# Editing an antibody Fv against Actinomyces S-adenosylmethionine decarboxylase

The target was the S-adenosylmethionine decarboxylase proenzyme from Actinomyces, possibly a single domain of it. This protein is the precursor of an enzyme of polyamine synthesis.

Target sequence: MSAVSLCSVSYKISGAEPHALNDLPTVESILLDAAWEAGLTAVSTAHHRFEPQGLSAVIILSESHIAAHTWPESGDGYVTLTSCRTLTPAQIEAVGEMVRRRLRARHVISSGTTL

Starting Fv: VH: EVQLQESGPSLVKPSQTLSLTCSVTGDLDIYYARSWIRKFPGNKLEYMGYIAYAGNTYYHPSLKSRISITRDTSKNQYYLQLNSVTTEDTATYYCASNRLDVWGAGTTVTVSS VL: DIVLTQSPATLSVTPGDSVSLSCRASQSVGRMLHWYQQKSHESPRLLIKYASTRMSGIPSRFSGSGSGTDFTLSINSVETEDFGMYFCQQGLQKSPTFGGGTKLEIK

In silico complex, binder last:
């Protein structure tokens, strides 16, 4: 083994409910449930609330992270998930659909890379 | 609004397989993982494992050789199998949502000859 | 596994008393510590999530505090319906763990 692999998935969120995008418990639960869906172990969390609104939240995993950044004023946000394990297409889809439903988003699209 | 209900036998003989069903109603968030937890006599709780929406399973290492969690999404049912049970597996078994915020009523299983 | 140690094992009190229940984690869990009540013949009920956030429908006499390794559940003016078992649970690890519980019983 000569190098650490990286799997990175980004989710772009549009048309989401502004109050959900600005609700820290909602955003954190999405990140924690994404970790559970992917079988990743959460070890700590951090966040920042912006004025007048908007959130940055991160779940630190044992070897990586999951983060969210939101813009309630436009109904936009994104989630980034990194892992040293390859995620299956089904896991990527499941996380995307969970994000869409909980934020009541019009669209959530994903793109991933493996390095 | 989500309701979970466990069902299955109340008595299982040692060395047999314990099989339980969790039936879910009112759950509109189909992407919840579903967990199994048991409570031993003496009030000790043990997390057993879960199945994610995509079908991936994750088990407590102490149970990994004996446990199987499966599901039937068309019936909204989740299943626990625990092989080669002993009297030490006597417990009340619960199914729950992934972060353990919604629990079923529990079903007590006695393992006895 | 992260070990959660609850103390005391038993609290004997009279309705109207105020009590504090302790949960100590073997390593930091940040704020990922949750409190459950389990009455006799009932399933566990989530009272407090993330150390201090009270769940909907839980009376205001219940409150939680702490972060890192030391956590407290407080009950102001215990009512007869509050007697039962109380468990803490950490949610940071992929395999959650529970404390051994505190029994709240009538004196």
């Amino acid at each position: 083994m000569s190098a650490v692999s990286l799997c990175s998935v980004s989710y772009k969120i549009s048309g989401a409910e502004p109050h959900a995008l600005n609700d820290l418990p909602t955003v954190e639960s999405i990140l924690l449930d994404a970790a559970w869906e992917a079988g990743l172990t959460a070890v700590s969390t951090a966040h920042h609330r912006f004025e007048p609104q908007g959130l940055s939240a991160v779940i630190i995993l044992s070897e990586s992270h999951i983060a969210a950044h939101t813009w309630p004023e436009s109904g936009d946000g994104y989630v980034t998930l990194t892992s040293c394990r390859t995620l299956t297409p089904a896991q990527i889809e499941a996380v995307g659909e969970m994000v869409r439903r909980r934020l009541r988003a019009r669209h959530v699209i994903s793109s991933g890379t493996t390095l | 609004e989500v309701q979970l209900q466990e069902s299955g036998p109340s008595l299982v003989k040692p060395s047999q397989t314990l099989s339980l069903t969790c039936s879910v109603t009112g759950d509109l968030d189909i992407y919840y993982a579903r967990s199994w937890i048991r409570k031993f006599p003496g009030n000790k709780l043990e997390y057993m494992g879960y199945i994610a929406y995509a079908g991936n399973t994750y088990y407590h290492p102490s149970l990994k050789s004996r446990i199987s969690i499966t599901r039937d999404t068309s019936k909204n049912q989740y299943y626990l199998q625990l092989n080669s049970v002993t009297t030490e597996d006597t417990a009340t078994y619960y199914c729950a949502s992934n972060r353990l915020d919604v629990w079923g009523a529990g079903t007590t299983v006695t393992v006895s000859s | 596994d992260i070990v959660l140690t609850q103390s005391p094992a038993t609290l004997s009190v009279t309705p109207g008393d105020s009590v504090s229940l302790s949960c100590r984690a073997s390593q930091s869990v940040g704020r990922m510590l949750h409190w459950y009540q389990q009455k006799s013949h009932e399933s566990p009920r989530l009272l407090i999530k993330y150390a201090s956030t009270r769940m909907s429908g839980i009376p205001s006499r219940f409150s939680g505090s702490g972060s890192g390794t030391d956590f407290t559940l407080s009950i102001n003016s215990v009512e007869t319906e509050d007697f039962g078992m109380y468990f803490c649970q950490q949610g940071l690890q992929k395999s959650p763990t529970f404390g051994g519980g505190t029994k709240l019983e009538i004196k």

The site comprised two helical stretches of the target, L24 to E37 and A90 to R102, together with the loop G39 to A42 and the strand beginning at V43. Residues are numbered sequentially along each chain, without an antibody numbering scheme. All structures and effects on binding came from computer modelling, and none was measured.

## The light-chain loops and CDR-H2

Trial 1 combined light-chain M32N and L92F. M32 had packed against target L32 and T45, while L92 lay on target A42 and V43 and formed a backbone hydrogen bond with A42. The variant scored far below the starting design and could not be placed reliably on the target. Asparagine may have suited the partly nonpolar patch poorly, or phenylalanine may have crowded the strand, but the two effects were not separated.

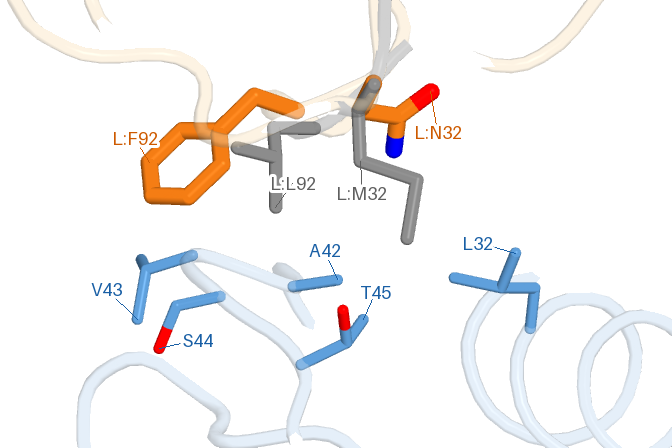
Light-chain L92F and M32N laid onto the earlier pose near target L32, A42, V43, S44 and T45, with old side chains gray, new ones orange and target residues blue. In every panel, a dashed line is a polar contact in that particular model; the text counts only contacts that most of the models share.

Trial 2 paired heavy-chain A54L with light-chain Y50S. A54 had touched target A90 and Q91 and hydrogen-bonded to E37 through its backbone, and Y50 had rested on target L32. The pair was predicted to weaken binding. The Fv adopted a different pose, with L54 against target V4, E63 and C84 and S50 hydrogen-bonded to target D33. Leucine may not have fitted the alanine's space, although the loss of the tyrosine ring could also explain the move.

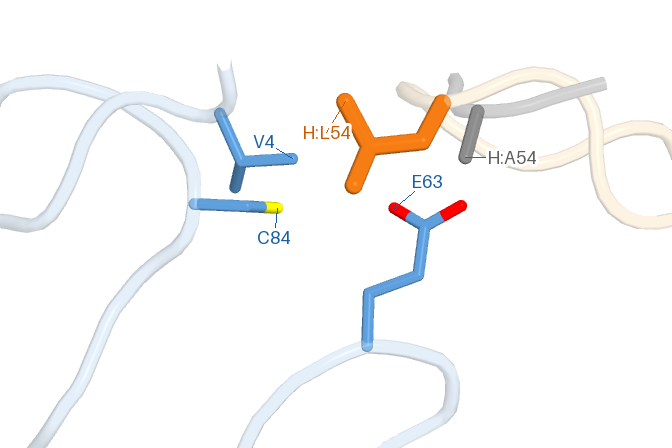
Heavy-chain A54L beside target V4, E63 and C84, with the old binder laid onto the new pose.

Trial 3 introduced heavy-chain Y32S and light-chain K94R. Y32 had only grazed target R102, and K94 had packed on target T41, near the like charge of R85. The modelled interaction got stronger, and this variant became the running best. S32 remained peripheral, whereas R94 lay across target W36, G39 and L40 and hydrogen-bonded to T41 and the G39 backbone. Elsewhere, heavy-chain D27 gained a salt bridge to target R101, and heavy-chain N56 traded its contact with target Q91 for a bond to the E37 backbone. Arginine's flat guanidinium group, rich in hydrogen-bond donors, offers a plausible explanation, though neither edit was tested alone.

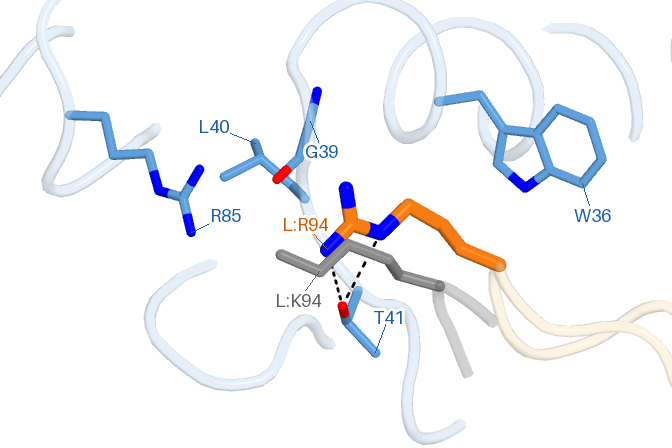
Light-chain K94R with target W36, G39, L40, T41 and R85.

## The helix bearing target D33 and E37

In trial 4, heavy-chain N56R accompanied heavy-chain R99F. N56 had been bonded to the backbone of target E37, and R99 had formed a salt bridge with target D33. This was a far poorer predicted binder than the running best, with no dependable pose. Phenylalanine could not pair with the aspartate, and the long arginine at position 56 may have added crowding.

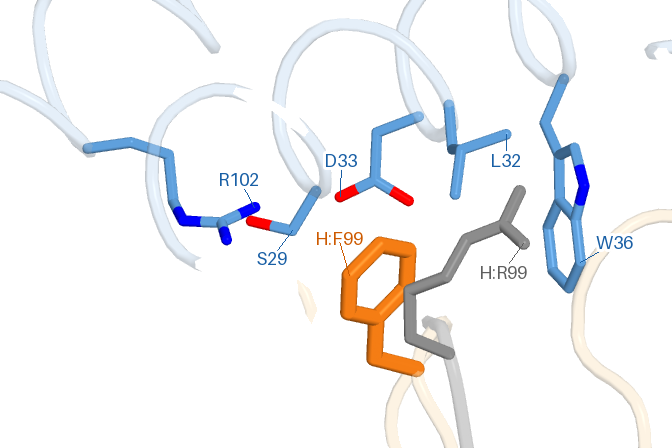
Heavy-chain R99F with target S29, L32, D33, W36 and R102.

Trial 5 made heavy-chain R99L alone, again replacing the residue that packed and paired with target D33. The edit was predicted to weaken binding. Leucine made contact with target S29, L32, D33 and W36, but nonpolar packing apparently did not make up for the missing salt bridge.

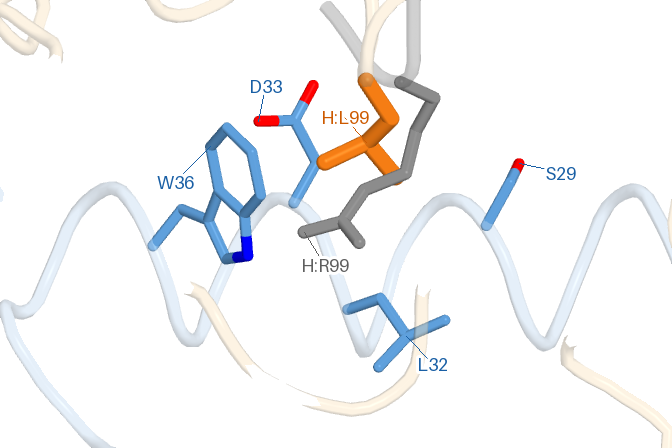
Heavy-chain R99L with target S29, L32, D33 and W36.

Trial 6 placed arginines at two tyrosine sites, through heavy-chain Y53R and light-chain Y50R. Y53 had packed on target A94 and made a backbone hydrogen bond to E37, while Y50 now lay against target P25 and S29. The design scored far below the running best, and its position on the target was uncertain. Flexible, charged side chains may have been poor substitutes for rings on these small, uncharged residues, but the blame could not be assigned to either edit.

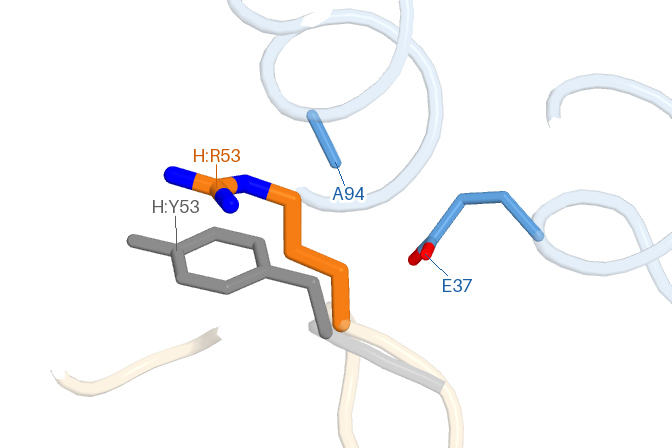
Heavy-chain Y53R laid onto the earlier pose beside target E37 and A94.

## CDR-H1 and CDR-L3 on either flank

Trial 7 combined heavy-chain L28S and A33L. L28 had only brushed target R101, and A33 had packed on target W36. Predicted binding was essentially unchanged, and the edits were not kept. S28 stayed marginal, and L33 reached target D33 as well as W36. That added contact may have been offset by losses elsewhere, including the salt bridge between heavy-chain D27 and target R101.

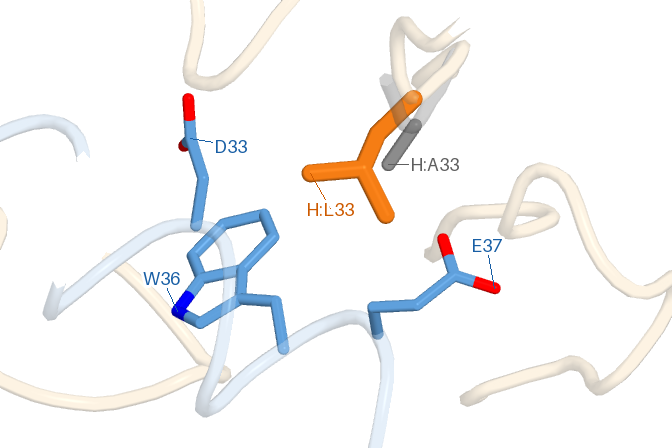
Heavy-chain A33L with target D33, W36 and E37.

Trial 8 tested heavy-chain D29N, which neutralized the salt-bridge partner of target R102. The variant scored level with the running best and was set aside. Asparagine packed against target R101 instead. The salt bridge seemed to contribute little, as is common for ion pairs that remain accessible to water.

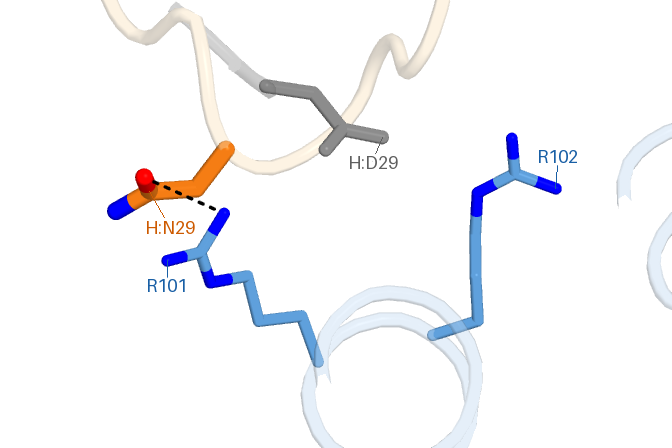
Heavy-chain D29N with target R101 and R102.

In trial 9, light-chain R94Y replaced the arginine that covered target W36, G39 and L40 and bonded to G39 and T41. The modelled interaction got much weaker, and no trustworthy pose emerged. A rigid ring with one hydroxyl probably could not follow the target loop or supply the same hydrogen bonds. Both side chains tolerated here, lysine and arginine, were long, flexible and basic.

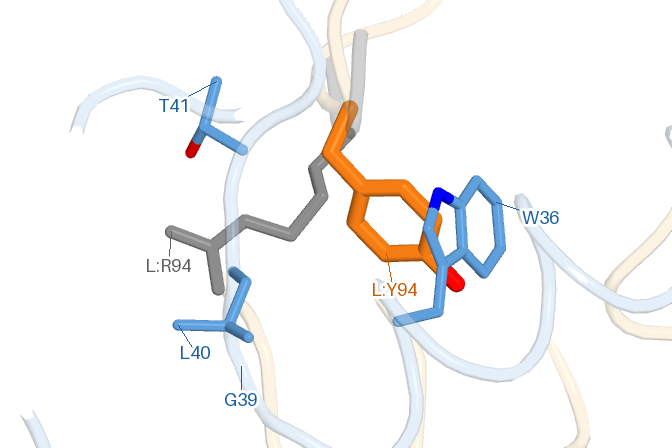
Light-chain R94Y laid onto the earlier pose near target W36, G39, L40 and T41.

Trial 10 made heavy-chain D27S, at the residue salt-bridged to target R101. The result was a poorer predicted binder. Serine held no lasting contact with the target, and light-chain R31 lost its packing on target L24. An acid near R101 thus appeared useful, although the same bridge had vanished in trial 7 without a net cost, so it may not be the whole explanation.

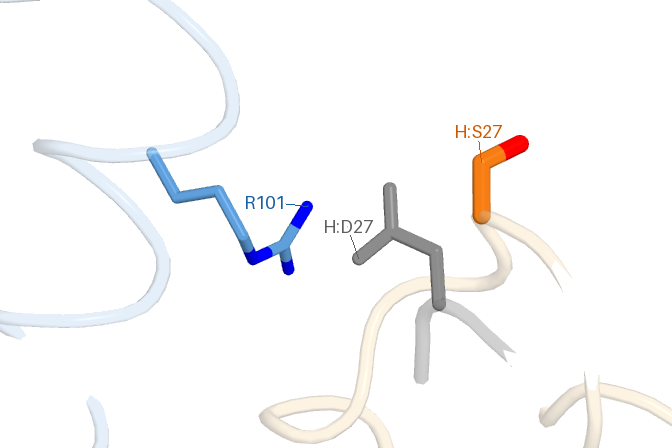
Heavy-chain D27S with target R101.

## CDR-H3 and the loops around target W36

Trial 11 used heavy-chain N98G to remove a side chain that had hydrogen-bonded to target D33. The edit was predicted to strengthen binding and was carried forward. Glycine made no consistent contact itself, but light-chain Y50 gained packing on target E28 and hydrogen bonds to S29, while light-chain R31 left target L24. The benefit was probably indirect, with extra room or backbone freedom in CDR-H3 letting the Fv settle against the helix.

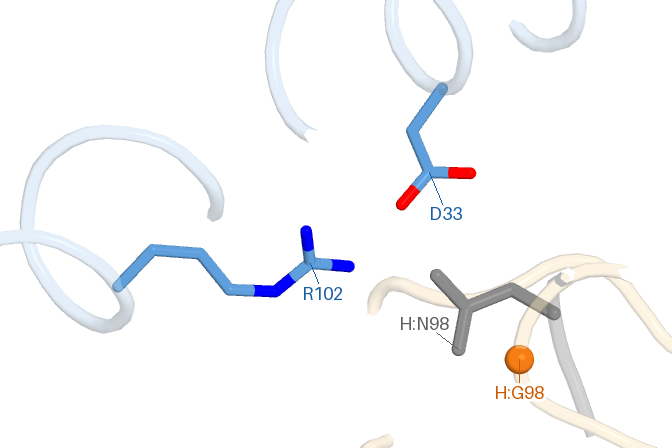
Heavy-chain N98G with target D33 and R102.

Trial 12 joined heavy-chain N56T with light-chain P96I. N56 had bonded to the backbone of target E37, and P96 had packed on target W36. The variant scored above the running best and replaced it. T56 kept that bond, packed on E37 and added a hydrogen bond to target Q91, while I96 stayed against W36. Heavy-chain L28 gained a backbone bond to target R101, whereas heavy-chain Y47 left W36 and light-chain Y50 lost some of its new contacts. A closer fit of either branched side chain could account for the gain.

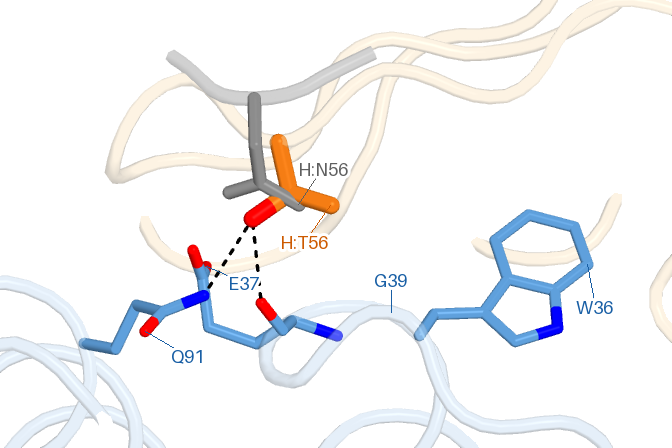
Heavy-chain N56T with target W36, E37, G39 and Q91.

Trial 13 brought together heavy-chain D29T and Y53K. D29 had paired with target R102, and Y53 had bonded to target E37 through its backbone. The modelled interaction held about steady, so the running best stood. T29 packed on target R101, and K53 preserved the backbone bond while touching target A94. Heavy-chain I30 gained a backbone bond to target R102, but heavy-chain Y31 lost its packing on target E97 and M98. Because backbone bonds need no particular side chain, position 53 could apparently accept a positive residue, at least in this setting.

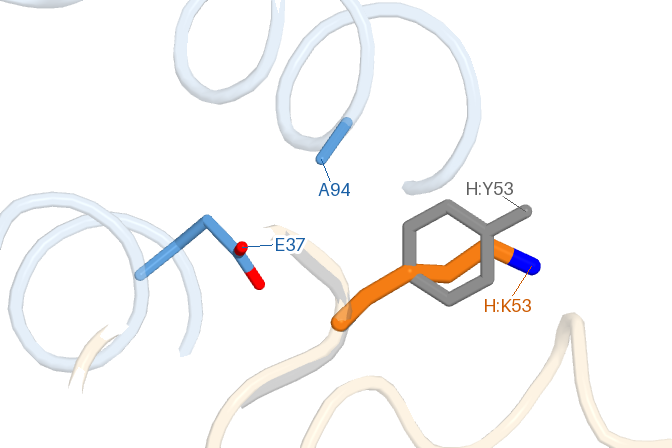
Heavy-chain Y53K with target E37 and A94.

Trial 14 examined heavy-chain R99Y. By then the arginine hydrogen-bonded to the side chain and backbone of target S29, packed on L32, D33 and W36, and retained its salt bridge to D33. Predicted binding weakened. Tyrosine packed on target L32 and W36 and bonded to the L32 backbone, but left D33 without its charged partner, which was the likely cost.

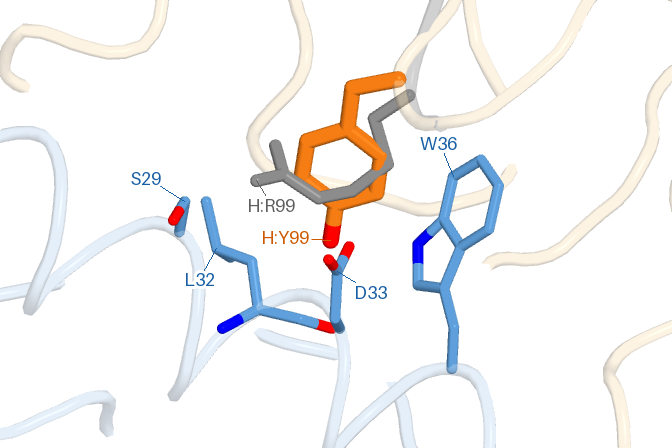
Heavy-chain R99Y with target S29, L32, D33 and W36.

In trial 15, heavy-chain T56S removed a methyl group from the residue that packed on target E37 and bonded to E37 and Q91. The design was neither a better nor a poorer predicted binder, and threonine was retained. Serine only skimmed target W36, E37, G39 and Q91, while light-chain Y50 regained a hydrogen bond to target S29. The threonine's contacts therefore seemed dispensable, or were compensated elsewhere.

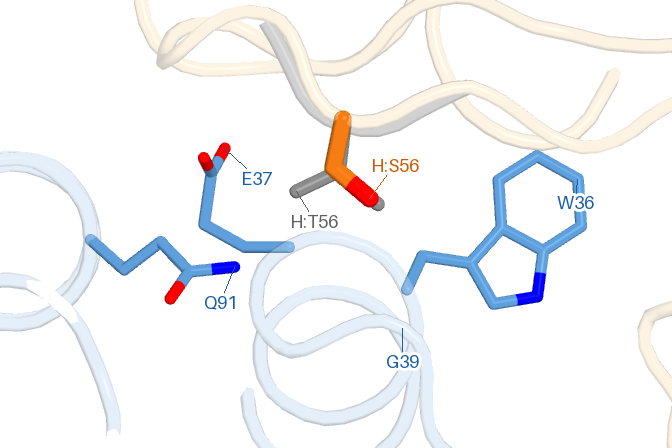
Heavy-chain T56S with target W36, E37, G39 and Q91.

Trial 16 combined heavy-chain L28E and R99Y. L28 had made a backbone bond to target R101, and R99 had engaged target S29, L32, D33 and W36. The pair scored below the running best. E28 kept the backbone bond without forming a salt bridge. Y99 packed on target L32 and D33 and bonded to the D33 backbone, and heavy-chain T56 lost its packing on target E37. Since R99Y alone had also scored lower, loss of the arginine was a sufficient explanation.

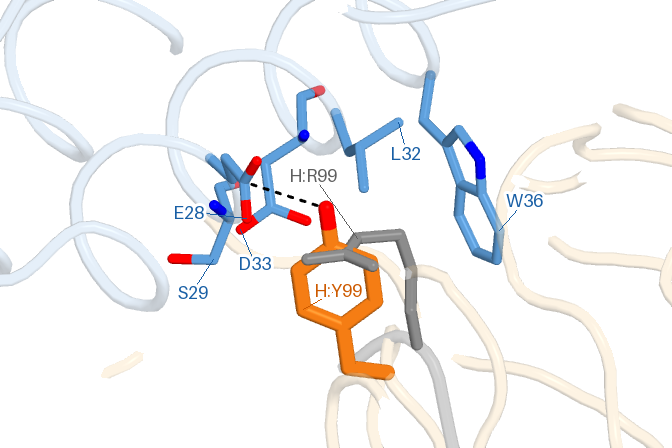
Heavy-chain R99Y with target E28, S29, L32, D33 and W36.

## The complete interface

The best design overall came from trial 12 and carried heavy-chain Y32S, N56T and N98G with light-chain K94R and P96I. It was a far better predicted binder than the starting Fv, and its interface was modelled with confidence.

Final Fv: VH: EVQLQESGPSLVKPSQTLSLTCSVTGDLDIYSARSWIRKFPGNKLEYMGYIAYAGTTYYHPSLKSRISITRDTSKNQYYLQLNSVTTEDTATYYCASGRLDVWGAGTTVTVSS VL: DIVLTQSPATLSVTPGDSVSLSCRASQSVGRMLHWYQQKSHESPRLLIKYASTRMSGIPSRFSGSGSGTDFTLSINSVETEDFGMYFCQQGLQRSITFGGGTKLEIK

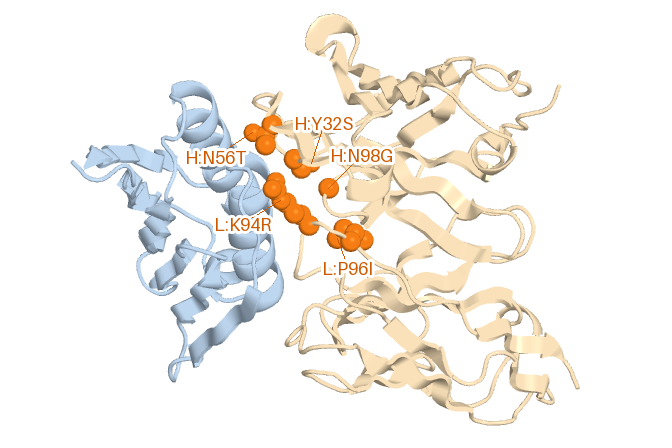
The whole final complex, with the target pale blue, the binder pale orange and side chains that differ from the start shown as orange spheres.

The predictions favored an interface centred on target W36, surrounded by heavy-chain A33, Y50 and R99 and light-chain R94 and I96. Two arginines had the clearest support. Heavy-chain R99 paired with target D33, and every variant with an uncharged replacement scored lower. Light-chain R94 donated hydrogen bonds to the target's G39 to T41 loop, where tyrosine was strongly disfavored.

Beside these anchors, the predictions favored glycine at heavy-chain 98 and accepted either threonine or serine at heavy-chain 56. Heavy-chain 52 to 54 lay along target E37, bonding to it through the backbone. An acid at heavy-chain 27 appeared worth keeping, although its salt bridge was absent from the final model, whereas heavy-chain 29 did not need its charge.

Paired edits gave weaker grounds for keeping heavy-chain A54 small and retaining the largely nonpolar side chains of light-chain M32, Y50 and L92. Above all, the predictions argued against trading either anchoring arginine for a bulky uncharged residue.